The target is the CSON005956 protein from Diptera.

Target sequence: MTLARNVTALSGKSAYLSCRVINLGNKTVSFVRHRDLHILTVGTYTYTSDQRFTATYHRDINEWTLQIKWAQKRDAGAYECQISTQPVKSFSIDLNIVGKLHIKQKKISSSNFYLVEY

Starting nanobody, numbered sequentially along the chain: QVQLVETGGGSVQAGDSLTLSCAASERISSFIGMGWYRQVPGKEREPVAALMIETDKTNYADSVEGRFTISRDNAKNTMYLRMSSLKPEDTAVYYCAALKSTGGGLPYLYWGQGTQVTVSS

Structure prediction before any mutation:
């Protein structure tokens, strides 16, 4: 089962997109950007020429994480982590990028803060 | 090798609708995603629409959102781009593309030959 996830990151900071992958032996995990079907990473190898993208594997929790350094508004949108099964299994992640200038009357009920520009 | 053949291009007037088709040499269910790109002479090829096969999630360029619809028909092994409210700015060669995992797990993007769409005022 795959649930779409939403991740919010501040403009200019790193965004972290993660998917948990149950061990399927020698299968490969890739990250793909939906809007242009651009291949970002294959395993831990950064396939895209954009060096802001790095994928790491966290073995103790079976989790693959894509880092997008200095995330910008243009990076917002849907991404997918894909497992090289036949047929391919995938997990969709929606990335939202918010400004870091202002929070006005934002209720902060946990440790999360969002700055809203006036 | 995956072969993709676009059809349905042509000349229309602003405000008209047109549907492009992309027939694939393999079952669409074997692809990670499919999409449409377009290219105006002298400019780089740009993404127009994409469809992720397992999830049916779609993505559209801002310039076509609300006017274009990507879809597929697995039985006909064909992807479509329904273009409505066409503008002269939509004039371009339209390419379909398919993303597939190869042996060893490396994804690869296959391209069609392109079909011309011309929108007159």
């Amino acid at each position: 089962m795959t649930l779409a996830r939403n991740v919010t990151a501040l403009s200019g900071k790193s965004a972290y997109l993660s998917c948990r992958v149950i061990n399927l032996g020698n299968k490969t995990v890739s990250f793909v950007r939906h809007r242009d079907l651009h291949i970002l990473t294959v395993g831990t190898y950064t396939y895209t020429s954009d060096q802001r993208f790095t994928a790491t594997y966290h073995r103790d929790i079976n989790e693959w994480t894509l880092q997008i350094k200095w995330a910008q508004k243009r990076d917002a949108g849907a991404y997918e982590c894909q497992i090289s099964t036949q047929p391919v299994k995938s997990f969709s992640i929606d990335l939202n990028i918010v400004g870091k200038l202002h929070i006005k009357q934002k209720k902060i009920s946990s440790s999360n803060f969002y700055l809203v520009e006036y | 090798q995956v072969q993709l053949v676009e059809t349905g291009g042509g000349s229309v007037q602003a405000g008209d609708s047109l549907t492009l088709s992309c027939a694939a040499s393999e079952r669409i269910s074997s692809f990670i995603g499919m999409g449409w790109y377009r290219q105006v002479p002298g400019k780089e090829r740009e993404p127009v629409a994409a469809l992720m096969i397992e999830t049916d999630k779609t993505n559209y360029a801002d310039s076509v959102e609300g006017r274009f619809t990507i879809s597929r028909d697995n039985a006909k092994n064909t992807m479509y781009l329904r273009m409505s409210s066409l503008k002269p700015e939509d004039t371009a060669v339209y390419y379909c593309a398919a993303l597939k995992s190869t042996g060893g797990g490396l994804p690869y993007l296959y391209w069609g030959q392109g079909t011309q769409v011309t929108v007159s005022s």

All structures described here, and every gain, loss or lack of change in affinity, come from computation rather than measurement.

The L106F swap alters a CDR3 leucine of the nanobody that lies against target V42 and Y47. Predicted affinity is essentially unchanged, and the starting sequence remains the working design. The phenylalanine keeps V42 but loses Y47, so an aromatic ring appears to offer no advantage here.

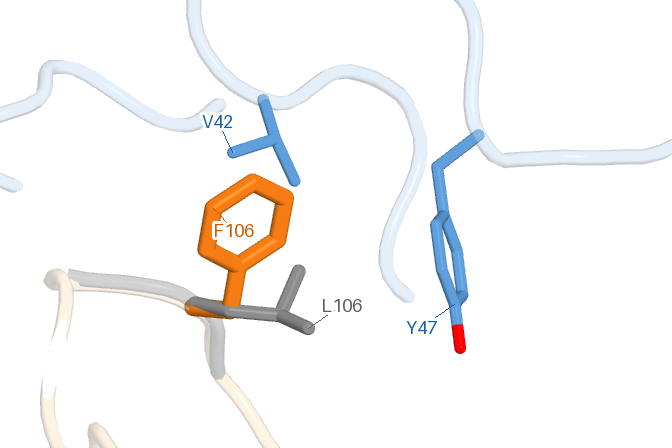
L106F beside target V42 and Y47, with the old side chain in gray, the new one in orange and target residues in blue. Here and below, any dashes link polar atoms that lie close in one sampled model; some don't hold up in repeat predictions, and the text doesn't count them.

G33K replaces a CDR1 glycine that only grazes target L37. Predicted affinity falls sharply, and the swap is dropped. No reliable binding arrangement emerges, plausibly because a long, charged side chain has no room so close to the target leucine.

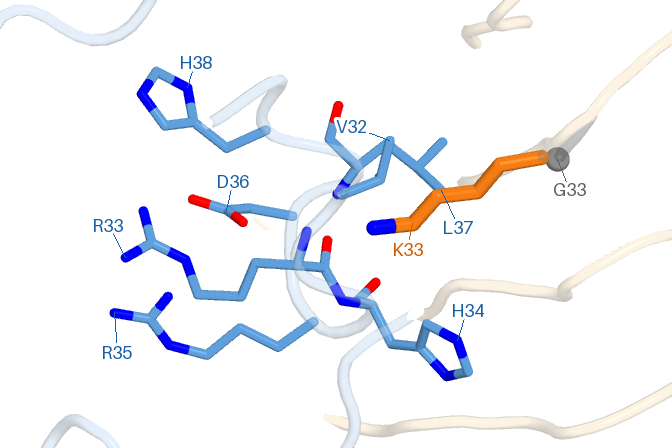
G33K laid onto the earlier design's pose, with target residues V32 through H38.

The neighbouring swap I32S changes a CDR1 isoleucine that rests on target Q82 and V88. Predicted affinity rises, and this variant becomes the working design. The serine still touches V88 and now hydrogen-bonds to Q82, whose amide probably suits a hydroxyl better than a hydrocarbon. CDR3 contacts shift too: S101 gains a hydrogen bond to target Q82, and T102 both packs against and hydrogen-bonds to target Q86, while L106 leaves target V42 and Y47. The benefit may therefore extend beyond the serine itself.

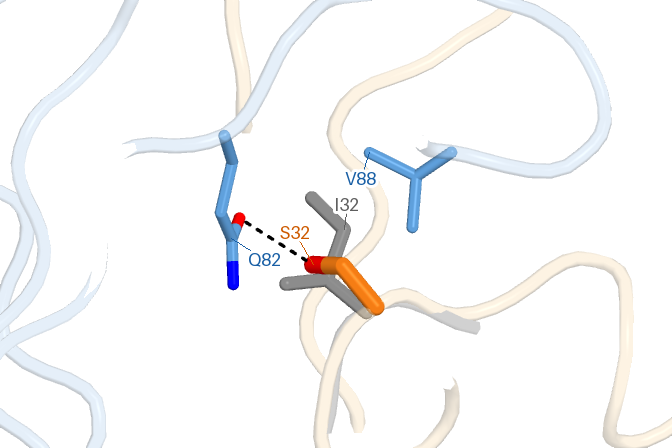
I32S with target Q82 and V88.

G33A adds a methyl group to the glycine that skirts target L37. Here predicted affinity falls, so the glycine stays. The alanine does pack against L37, and binder L106 regains target V42, but binder T102 loses its hydrogen bond to target Q86 and its contact with V88. Even a methyl may be enough to disturb the fit.

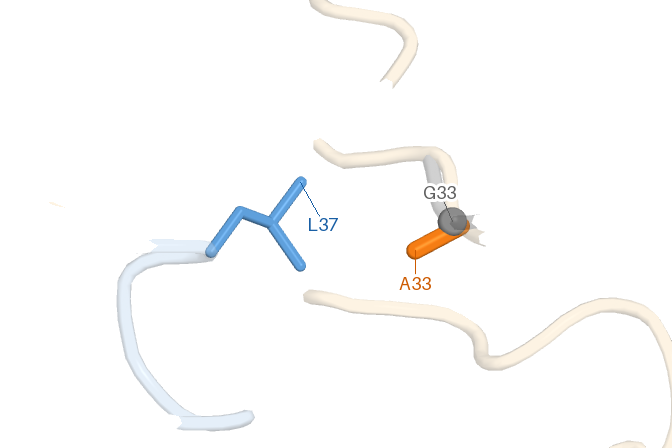
G33A next to target L37.

In CDR2, M52I exchanges a methionine that spans target H34, L37 and E80. The result is a fall in predicted affinity, and the variant is set aside. Isoleucine retains only H34, while binder S101 and T102 lose their hydrogen bonds to target Q82 and Q86. The shorter, branched side chain probably cannot match methionine's reach and has no polar group to compensate.

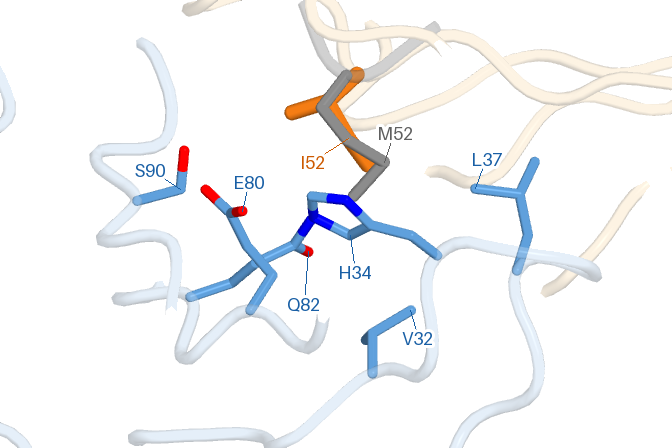
M52I among target V32, H34, L37, E80, Q82 and S90.

G33K is next tried in the design carrying S32, where the glycine still only brushes target L37. Predicted affinity again falls steeply, and the swap is discarded. The complex cannot be modelled with confidence, suggesting that the serine next door makes no room for lysine.

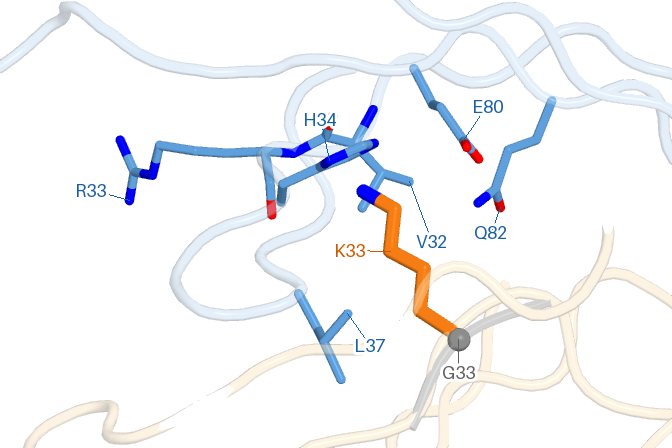
G33K superimposed on the earlier design's pose, with target V32, R33, H34, L37, E80 and Q82.

M52N puts a polar amide in place of the methionine lying across target H34, L37 and E80. Predicted affinity holds roughly level, and the working design keeps methionine. Asparagine trades that packing for hydrogen bonds to target E80 and S90. Elsewhere, binder L106 recovers target V42 and binder T102 loses its bond to target Q86. Polar bonding seems able to replace packing at this position, whereas isoleucine supplies too little of either.

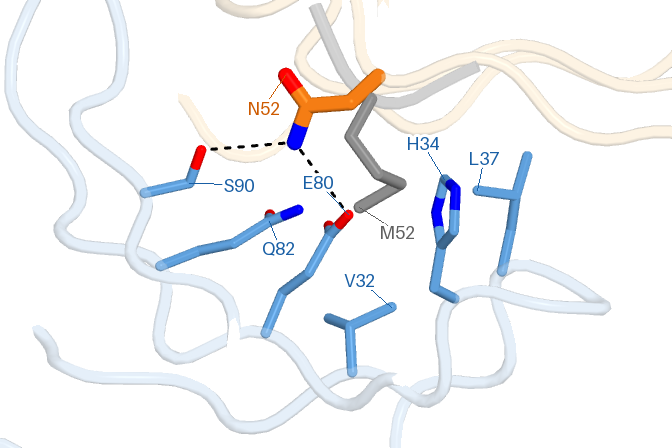
M52N among target V32, H34, L37, E80, Q82 and S90.

L109I changes the branching of a CDR3 leucine that sits against target L37. Predicted affinity falls, and the leucine is retained. The isoleucine makes no stable contact with the target, and binder T102 loses its hydrogen bond to target Q86. Since these isomers are similarly hydrophobic, shape is the likely cause: branching closer to the backbone may leave L37 out of reach.

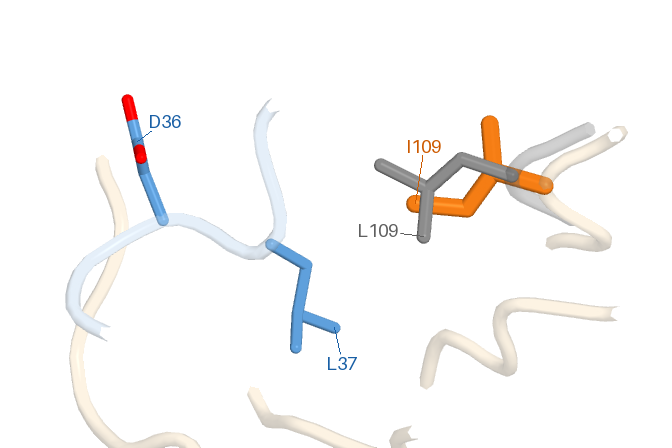
L109I near target D36 and L37.

G33F introduces an aromatic ring at the CDR1 glycine bordering target L37. A large fall in predicted affinity follows, and the variant is not kept. It yields no dependable model of the complex. Taken with alanine and lysine, this points to a shortage of space, or a backbone shape needing glycine, rather than to charge alone.

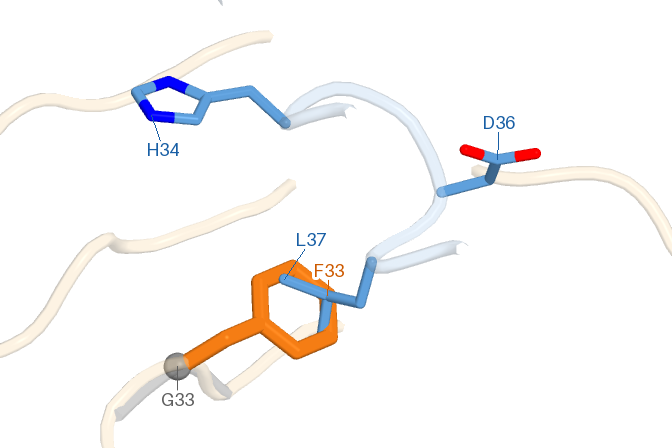
G33F overlaid on the earlier design's pose, with target H34, D36 and L37.

A50K lengthens a CDR2 alanine that also packs against target L37. Predicted affinity falls markedly, so alanine remains. The variant finds no convincing placement on the target, presumably because lysine forces bulk and charge into a snug, nonpolar contact.

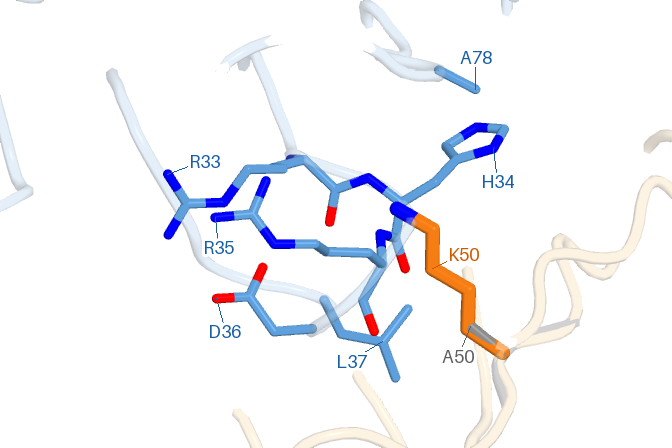
A50K laid onto the earlier design's pose, with target R33 through L37 and A78.

P107A replaces the CDR3 proline that rests on target I39 and V42. Predicted affinity falls a long way, and the swap is rejected. With no trustworthy structure, the cause is uncertain, but alanine gives up both the ring's packing surface and its restraint on the loop backbone.

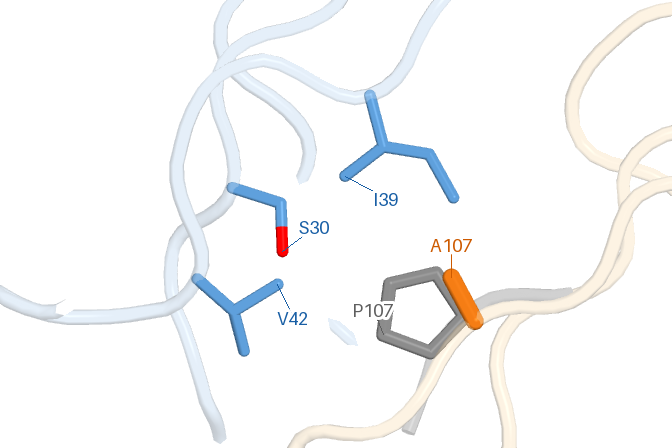
P107A with target S30, I39 and V42.

P107D places an acidic residue at the same contact with target I39 and V42. Again predicted affinity falls sharply, and proline stays. No clear binding mode is found. Beyond the loss of the ring, a carboxylate is probably costly to bury against hydrophobic side chains.

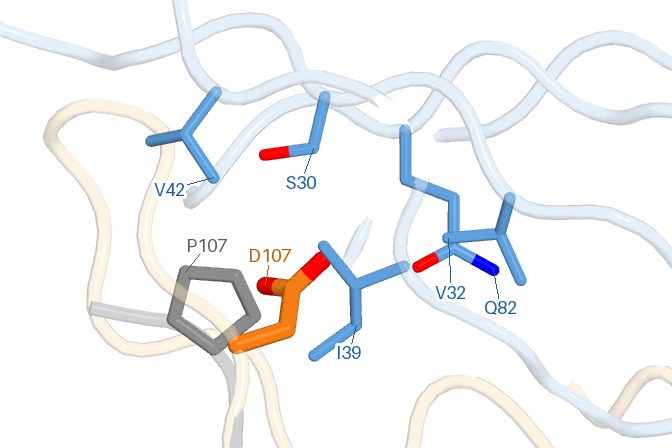
P107D superimposed on the earlier design's pose, with target S30, V32, I39, V42 and Q82.

P107N offers target I39 and V42 a neutral amide instead of the proline. The fall in predicted affinity is once more large, and the working design is unaltered. This complex is also too uncertain to interpret. Because nonpolar, charged and neutral polar replacements all fare poorly, proline's own shape and rigidity are the likeliest requirement.

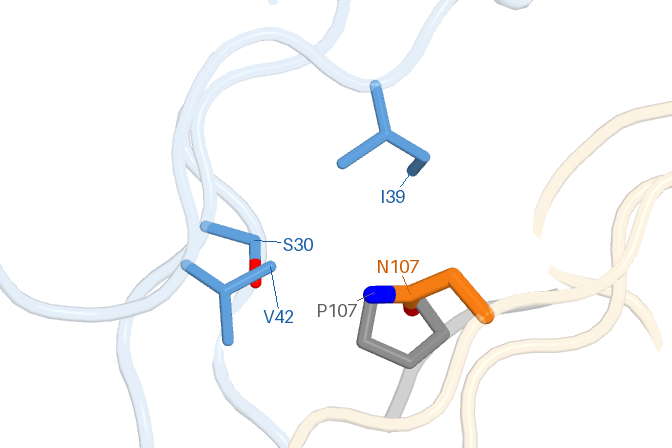
P107N with target S30, I39 and V42.

E54Q removes the charge from a CDR2 glutamate that hydrogen-bonds to the side chain and backbone of target S90. Predicted affinity rises, and the swap joins I32S in the working design. Glutamine gives up those bonds and packs against target V88, while binder L106 regains target V42. A neutral amide may be cheaper to shield from water than a carboxylate, though the contacts alone do not settle why this trade helps.

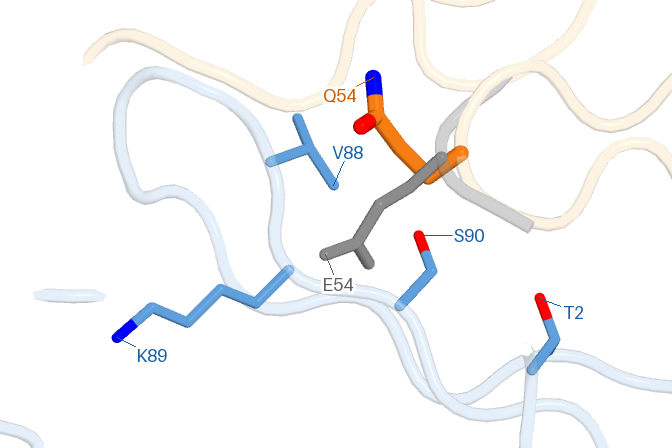
E54Q with target T2, V88, K89 and S90.

L106W enlarges the CDR3 leucine that now touches only target V42. There is no appreciable change in predicted affinity, and leucine is kept. Tryptophan reaches target Y45 and Y47 as well as V42, while binder T102 loses contact with target V88. As with phenylalanine, the position appears to tolerate bulk without rewarding it.

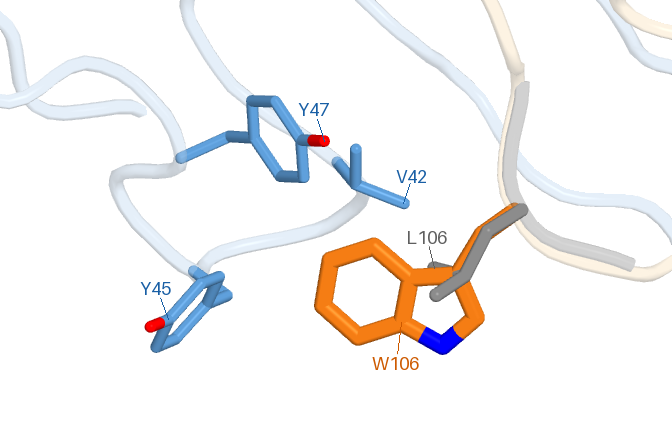
L106W against target V42, Y45 and Y47.

S101T adds a methyl group to the CDR3 serine that hydrogen-bonds to target Q82. Predicted affinity rises, and the swap is carried forward. Threonine instead packs against target S84 and hydrogen-bonds through its backbone to target Q86. Binder Q54 loses its packing on target V88, and binder T102 its packing on Q86 and V88. The branched side chain may seat CDR3 more favorably against this target loop, enough to outweigh those losses.

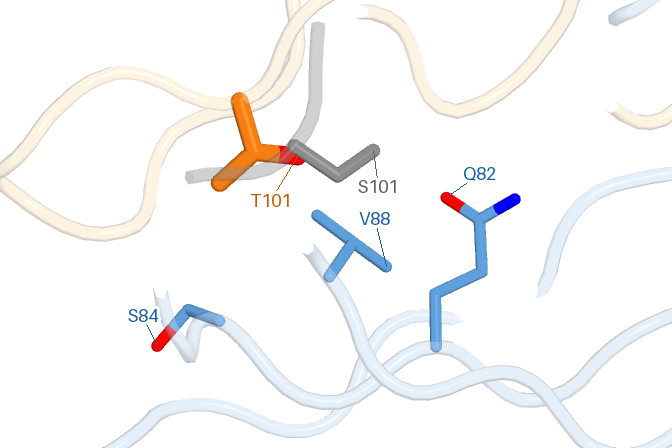
S101T with target Q82, S84 and V88.

The best design overall is thus I32S/E54Q/S101T, which has a confidently modelled interface and a predicted affinity far above that of the starting nanobody.

Final sequence: QVQLVETGGGSVQAGDSLTLSCAASERISSFSGMGWYRQVPGKEREPVAALMIQTDKTNYADSVEGRFTISRDNAKNTMYLRMSSLKPEDTAVYYCAALKTTGGGLPYLYWGQGTQVTVSS

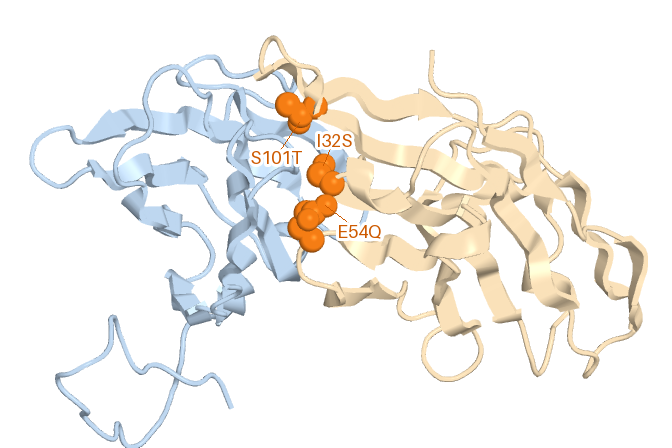
The whole final complex, with the target in pale blue, the nanobody in pale orange and side chains that differ from the start as orange spheres.

The predictions favor a binder that fits closely over the target's hydrophobic strand residues V32, L37, I39 and V42. On the nanobody, this means a small A50 and a leucine at 109 against L37, proline at 107 against I39 and V42, and no side chain at 33. Binder L99 covers target V32 and I39, binder Y37 and P47 meet target D36, and binder T55, K57 and N59 engage the surface around target E80, H34 and R35, although none of these positions was varied.

Around this core, neutral polar residues are favored: serine at 32 for target Q82, threonine at 101 for target S84 and Q86, and glutamine over glutamate at 54. Position 52 accepts either methionine's reach or asparagine's hydrogen bonds, and 106 accepts leucine or an aromatic residue with little difference. The changes to avoid, on these predictions, are any added bulk at 33, lysine at 50, isoleucine at 52 or 109, and loss of the proline at 107.